The target is a DUF2384 domain-containing protein.

Target sequence: MLSKAVVRAAALLGLTQRQLAEILGVSEPTASRLVAGTYVLTPARAKEWELALLFVRLFRSLDAIWGREESARKWLRSPNTALHAAPVELIGSIQGLVRVVGYLDSARGRL

Starting binder sequence: SSLREELEAAEDLEEAEEIVAAVFLLNAPIEGLLRYSRRLFEALQRGDTEELAETLREGAAGASEEDIELIVEAVRRIRAQ

Predicted structure:
């Protein structure tokens, strides 16, 4: 369930397995197994579970705002004045991921 | 397509769970997402529709009672198969 959503989101955003590993706070071999479907995220591994939830929310927000994968990919890689960086540079840490998700929540008319 | 249409089209519990998770992931505040996520997904896995509804009421402030009822009905229907 969450594992499939993570893999699909990573593919649609054009992220490498290394980038996905950084976002989820897991090793590259674990990210590779996740993409292959031989590793399953569970709530028992709370850190990677929470990062995966935030990452899927990131994707859902981008999809809601842009609707096209090209636009979402470009936005993720383009310097953002409000964030003071390209979002892709920020989402490799929990603090940066929360900042980017919070920014997108505001853009969807929340807050 | 509407939540009703997506839930009516779901043919198994895995499909319904994905739709419910998407509703929760989009509508819960970040604090709620992290606080209630384990409880939500465990309730989905068990098919515990009372706990599912309670968790959605508490954690997904944007979800209406109508949406929660649609979700519960879909999960119950699929489990009866």
């Amino acid at each position: 369930m969450l594992s499939k959503a993570v893999v699909r989101a990573a593919a649609l955003l054009g992220l490498t397995q290394r980038q996905l590993a950084e976002i989820l706070g897991v090793s590259e071999p674990t990210a590779s197994r996740l993409v292959a479907g031989t590793y399953v995220l569970t709530p028992a591994r709370a850190k990677e579970w929470e990062l995966a939830l935030l990452f899927v929310r990131l994707f859902r927000s981008l999809d809601a705002i842009w609707g096209r994968e090209e636009s979402a990919r470009k936005w993720l890689r383009s310097p953002n004045t409000a964030l003071h960086a390209a979002p892709v540079e920020l989402i490799g840490s929990i603090q940066g991921l929360v900042r980017v998700v919070g920014y997108l929540d505001s853009a969807r008319g929340r807050l | 397509s509407s939540l009703r249409e997506e839930l009516e089209a779901a043919e198994d519990l895995e499909e319904a769970e994905e739709i419910v998770a998407a509703v929760f992931l989009l509508n819960a505040p970040i604090e709620g997402l992290l606080r209630y996520s384990r409880r939500l997904f465990e309730a989905l896995q068990r098919g515990d529709t009372e706990e599912l509804a309670e968790t959605l009421r508490e954690g997904a402030a944007g979800a209406s009672e109508e949406d929660i009822e649609l979700i519960v009905e879909a999960v119950r229907r699929i489990r009866a198969q």

All structures and binding effects described here are computed predictions rather than measurements.

## Round 1: positions 30 and 38

The binder carrying I to L at position 30 and R to W at position 38 is predicted to grip the target less tightly. In the starting design, loop residue I30 rests against target V101, and R38 in helix 3 against target P43. The variant cannot be placed reliably on the target, and neither substitution can be blamed alone. The starting sequence remains the working design.

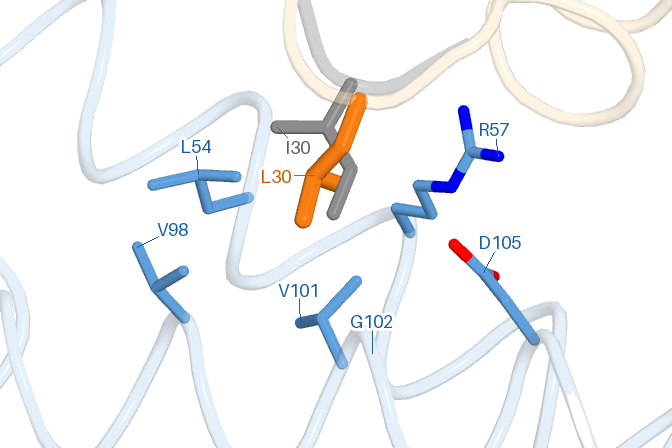
I to L at position 30 near target L54, R57 and V101, with the old side chain gray, the new one orange and target residues blue. Only one of the repeated predictions is pictured each time, with dashes for its possible hydrogen bonds; the discussion ignores those that don't recur across predictions.

## Round 2: position 29

For the variant with P to E at position 29, the prediction is that it binds about the same. Both side chains only graze target R57 from the binder's loop. The added negative charge forms no salt bridge with that arginine, and the working design keeps proline.

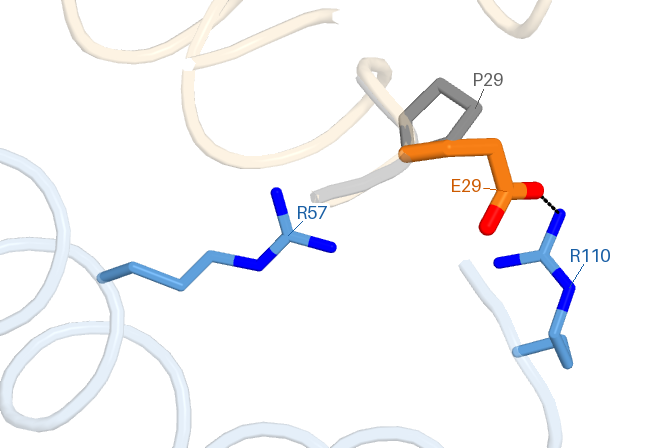
P to E at position 29, beside target R57 and R110.

## Round 3: positions 22 and 27

As for A to W at position 22 with N to P at position 27, both in helix 2, the binder is expected to bind about as well as before. Whereas A22 hardly reaches target R60, W22 lies against target M1, A5 and V56. P27 brushes target R57, where N27 has no stable partner. The binder shifts, however, and loses E14's salt bridge to target K4 and L25's contacts with target V56 and R57. Gains and losses may cancel, and neither substitution is kept.

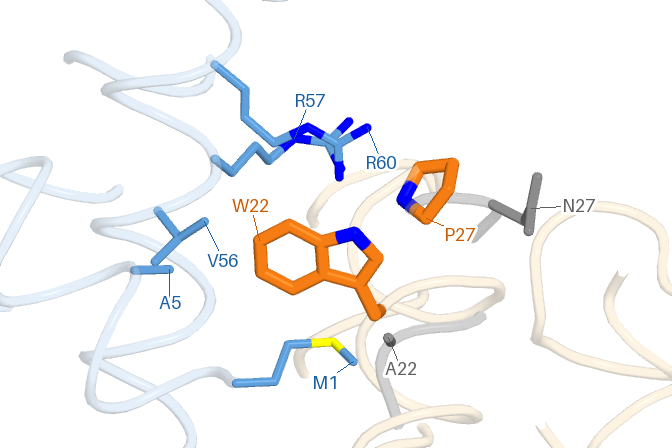
A to W at position 22 and N to P at position 27 near target M1, A5, V56 and R57, with the old binder laid onto the new pose.

## Round 4: position 41

With F to M at position 41, the binder has a weaker predicted grip. F41, in helix 3, lies against target M1 and W49, whereas the methionine variant has no well-defined binding arrangement. A flexible chain may be a poor replacement for a flat ring on this surface, and the substitution is dropped.

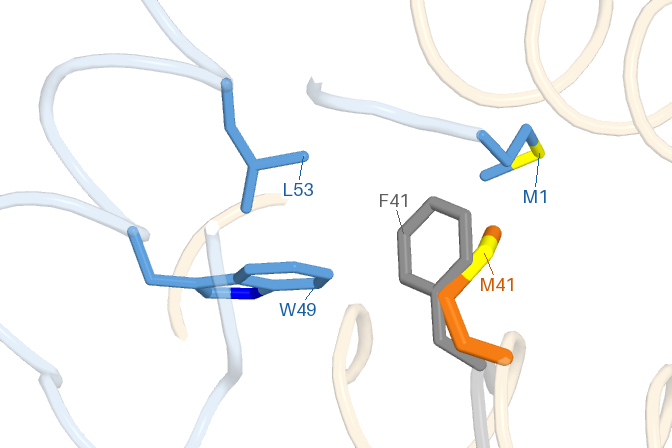
F to M at position 41, with target M1, W49 and L53.

## Round 5: position 41

The variant with F to Y at position 41 is predicted to bind the target better. Tyrosine preserves the contacts with target M1 and W49 and also reaches P43, while binder S37 gains packing against W49. The benefit plausibly comes from keeping the aromatic ring while extending it with a hydroxyl group. Y41 enters the working design.

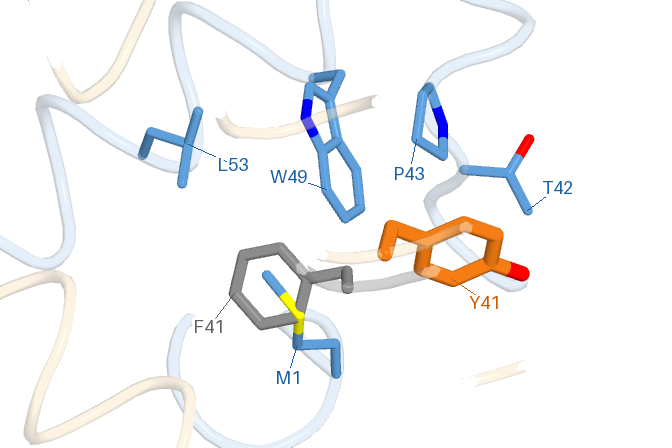
F to Y at position 41, with target M1, T42, P43 and W49.

## Round 6: positions 28 and 30

With A to S at position 28 and I to R at position 30, the binder ends up with better predicted binding. Within the loop, S28 retains the backbone hydrogen bond to target R57, and R30 lies against target L54, replacing the contact of I30 with V101. Elsewhere, binder E18 gains a salt bridge to target R8 and A22 meets target R60, although Y41 loses target P43. The benefit may therefore be partly indirect and cannot be assigned to either substitution. Both are carried forward.

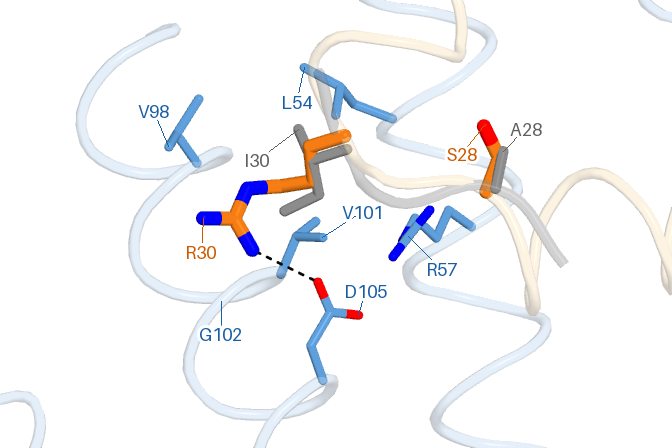
A to S at position 28 and I to R at position 30, near target L54, R57, V101 and D105.

## Round 7: position 18

The form with E to W at position 18 is predicted to hold the target far less tightly. In helix 2, tryptophan lies against target A5 and R8 but cannot reproduce glutamate's salt bridge to R8. A bulky neutral ring appears to be a poor exchange for charge pairing here, and E18 stays.

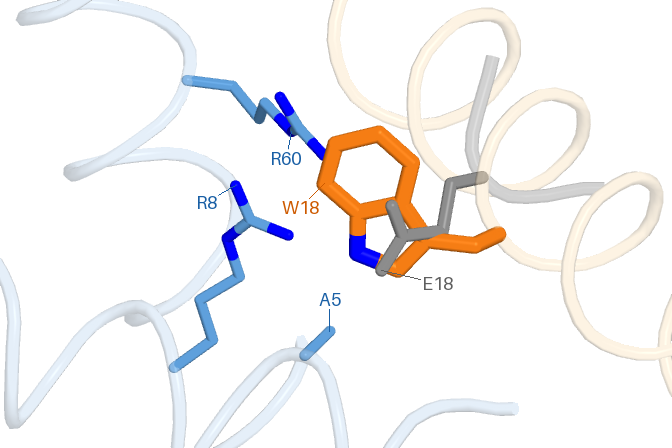
E to W at position 18, with target A5, R8 and R60.

## Round 8: position 17

For E to V at position 17, the computed result is worse binding. Both side chains touch target M1 from helix 2, but nearby packing rearranges: binder L40 gains M1 as L44 loses it, and Y41 trades target L2 for P43. These exchanges do not clearly explain the decline, though valine's lower helix propensity may contribute. The working design keeps E17.

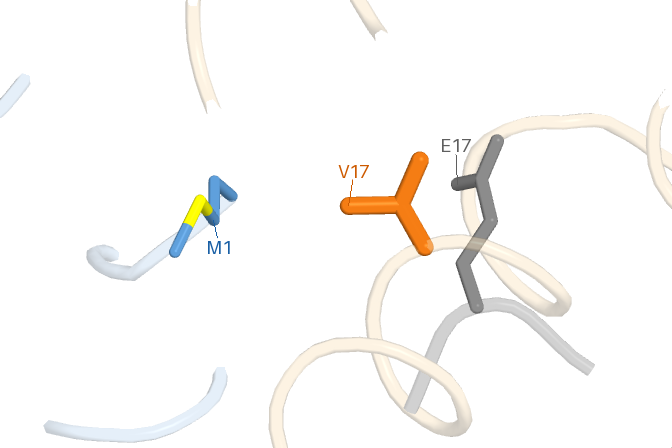
E to V at position 17, beside target M1.

## Round 9: position 26

As for L to Y at position 26, predicted binding ends up about where it was. Near the end of helix 2, leucine contacts target R60, S61 and R108. Tyrosine lies against A64 and R108, keeps the backbone hydrogen bond to R108 and adds another to target R110. Exchanging uncharged side chains seems to make little net difference in this arginine-rich region, and the substitution is not adopted.

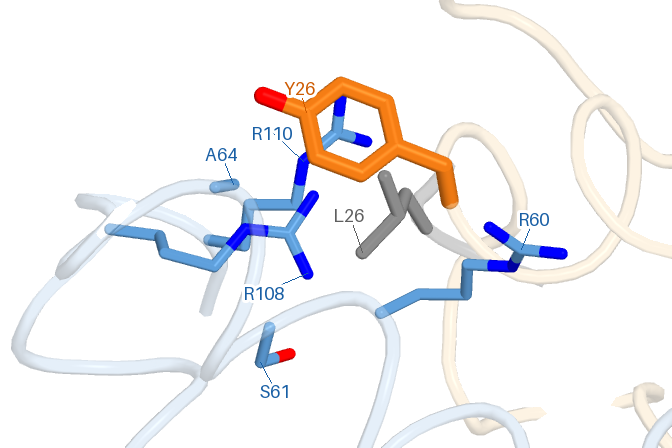
L to Y at position 26, with target R60, A64, R108 and R110.

## Round 10: positions 33 and 41

The binder with L to V at position 33 and Y to L at position 41 has a far weaker predicted grip. In helix 3 of the working design, L33 meets target L53, and Y41 covers target M1, L2 and W49. No dependable complex emerges for the variant. Loss of the ring would fit round 4, but the shorter side chain at position 33 may also matter. Both substitutions are discarded.

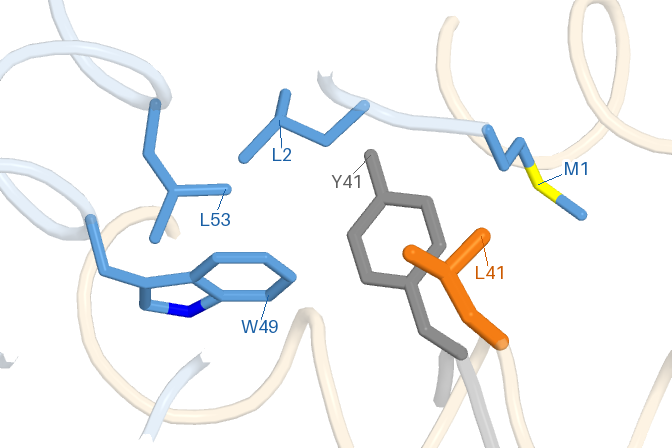
Y to L at position 41 near target M1, L2 and W49, with the variant laid onto the earlier design's pose.

## Round 11: position 17

The variant with E to F at position 17 is expected to bind far worse. Phenylalanine contacts target W49 instead of M1, while binder L25 loses target V56 and L26 loses its backbone hydrogen bond to target R108. Accommodating the ring may disturb packing farther along helix 2. Together with round 8, this suggests that the position suits a flexible, polar side chain better than a hydrophobic one. E17 is retained.

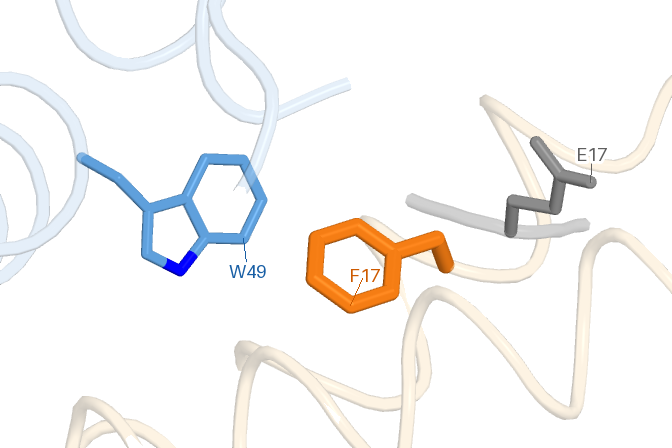
E to F at position 17 beside target W49, with the old binder laid onto the new pose.

## Round 12: positions 25 and 34

With L to R at position 25 and L to F at position 34, modelled binding ends up far worse. In the working design, L25 in helix 2 touches target V56 and makes a backbone hydrogen bond to R57, while L34 in helix 3 rests on target E50. The variant's placement is uncertain. A positive charge near the target's arginines or crowding by the new ring could be responsible, but the effects cannot be separated. Both leucines stay.

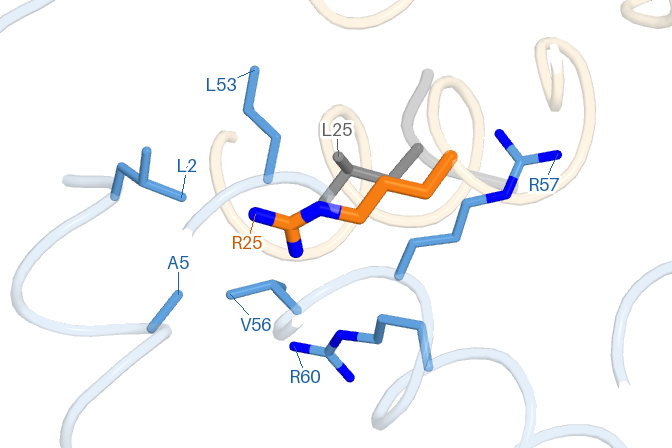
L to R at position 25 near target L53, V56, R57 and R60, with the variant laid onto the earlier design's pose.

## Round 13: position 30

The form with R to V at position 30 is predicted to grip about as tightly as the working design. Arginine rests against target L54, whereas the shorter valine only skims L54, R57, V101 and D105, suggesting that close packing from this loop position is dispensable. The salt bridge from binder E18 to target R8 also disappears, perhaps offset by new contacts of A21 and L40 with target M1 and of Y41 with target P43. R30 remains.

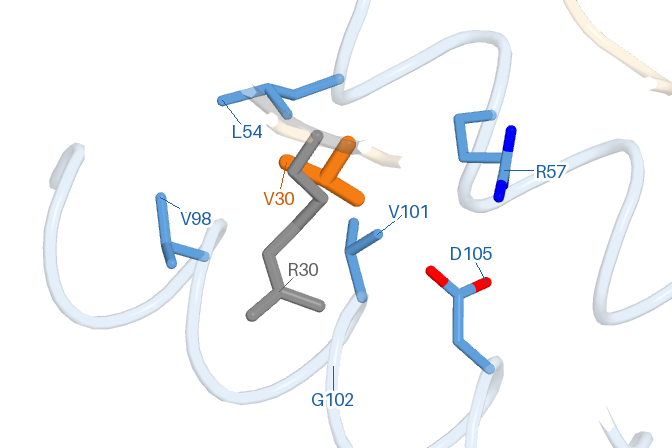
R to V at position 30, with target L54, R57, V101 and D105.

## Round 14: position 41

For Y to I at position 41, the prediction is far worse binding. The binder sits differently on the target, with I41 against target R60, away from the M1, L2 and W49 surface that tyrosine covers. This single substitution strengthens the inference that an aromatic ring anchors helix 3 in a way that aliphatic side chains do not. Y41 is kept.

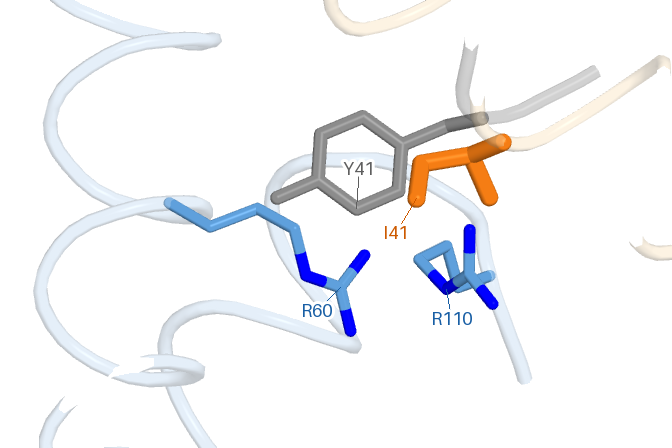
Y to I at position 41 near target R60 and R110, with the old binder laid onto the new pose.

## Round 15: position 26

As for L to D at position 26, the binder is predicted to bind far better. Aspartate maintains leucine's packing against target R60 and adds salt bridges to R60 and R110, while the backbone hydrogen bond moves from target R108 to R110. A carboxylate probably suits this basic patch because it supplies the opposite charge, which leucine and tyrosine both lack. D26 joins the working design.

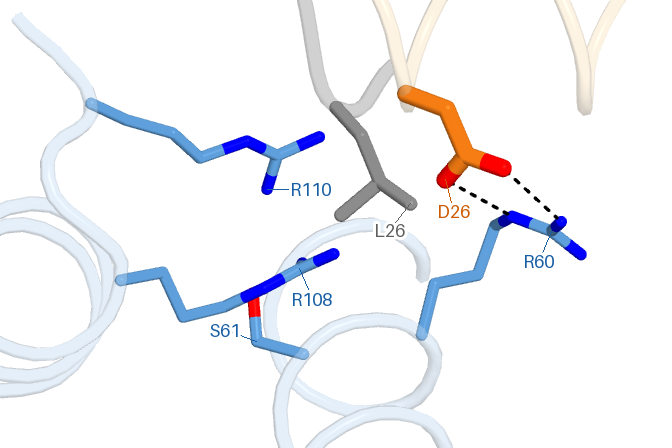
L to D at position 26, with target R60, S61, R108 and R110.

## Round 16: position 34

With L to M at position 34, the binder's computed grip is essentially unchanged. Methionine keeps leucine's contact with target E50 and extends from helix 3 to target L53 and L54. The wider contact brings no evident benefit, possibly because ordering a more flexible chain has its own cost. The working design retains L34.

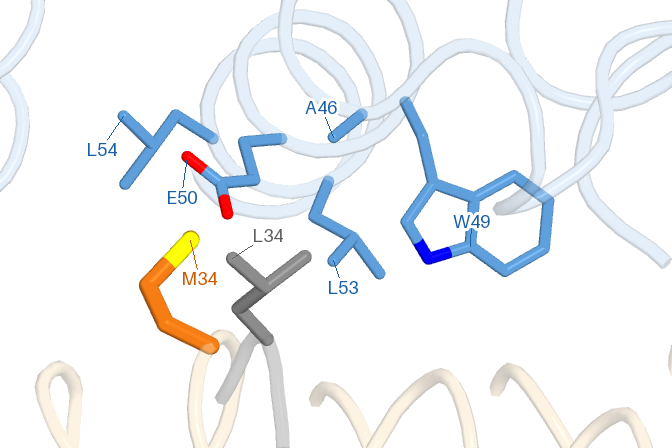
L to M at position 34, with target E50, L53 and L54.

## Round 17: position 26

The variant with D to N at position 26 is expected to bind worse. Asparagine preserves the packing against target R60 and the backbone hydrogen bond to R110, but loses the salt bridges to both. Because the side chains are similar in size and shape, the comparison points to charge as a main source of aspartate's advantage. D26 stays.

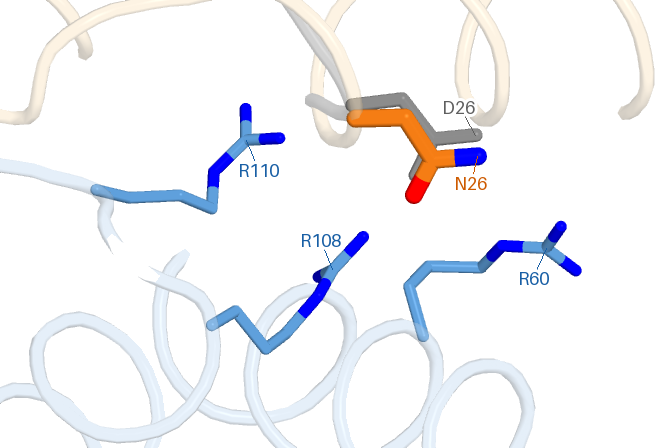
D to N at position 26, with target R60, R108 and R110.

## Round 18: position 18

With E to D at position 18, the binder ends up with weaker predicted binding. Glutamate lies against target K4 and pairs with R8, whereas aspartate makes only glancing contact with target M1, L2 and K4. The charge is unchanged, but a chain shorter by one methylene group apparently cannot deliver it to R8. E18 is retained.

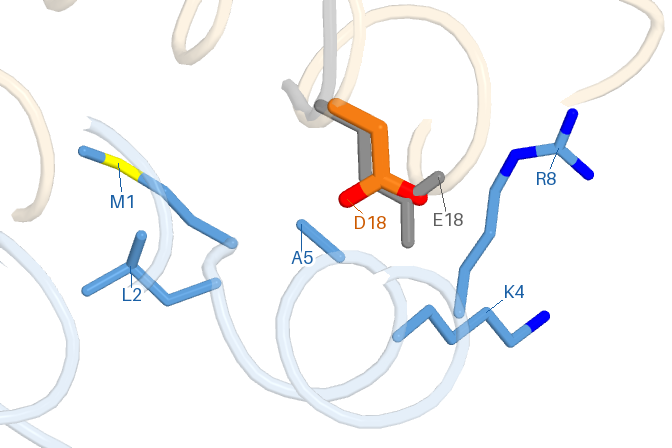
E to D at position 18, with target M1, L2, K4 and R8.

## The resulting design and the target's preferences

The best design overall is that of round 15, which is predicted to bind far better than the starting binder. It carries L to D at position 26, A to S at position 28, I to R at position 30 and F to Y at position 41.

Final binder sequence: SSLREELEAAEDLEEAEEIVAAVFLDNSPREGLLRYSRRLYEALQRGDTEELAETLREGAAGASEEDIELIVEAVRRIRAQ

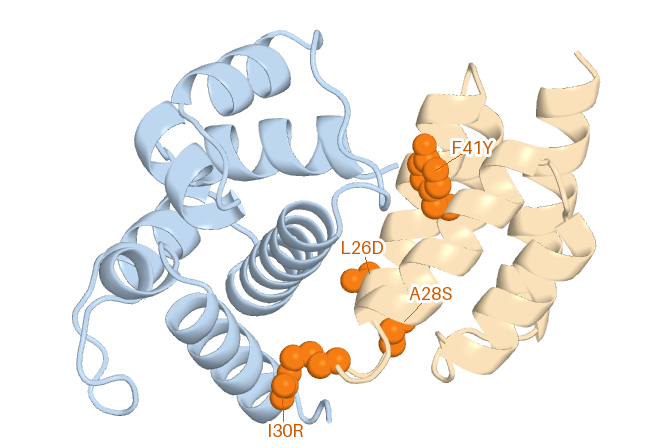
The whole final complex, with the target pale blue, the binder pale orange and side chains that differ from the start as orange spheres.

The predictions favor acidic side chains on helix 2 that can reach the target's basic residues: aspartate at position 26 for R60 and R110, and the longer glutamate at position 18 for R8. Binder E14 adds a salt bridge to target K4, though its contribution is untested. On helix 3, they favor an aromatic ring at position 41, preferably tyrosine, which in the final complex covers target M1, T42, P43 and W49.

Between these anchors, binder L25 lies against target L53 and V56, and S37 hydrogen-bonds to target W49. In the loop, S28 makes a backbone hydrogen bond to target R57, and R30 pairs with target D105 in the final complex. These loop residues are favored as a pair, although valine serves about as well at position 30. Positions 29 and 34 likewise tolerate glutamate and methionine, respectively.

The predictions argue against aliphatic residues at position 41, hydrophobic replacements for E17, a shorter or bulky neutral residue at position 18, loss of the charge at position 26, and arginine at position 25 combined with phenylalanine at position 34. Additional contact alone does not reliably help, and the strongest predicted binding comes with well-placed negative charges and an aromatic ring beside target M1 and W49.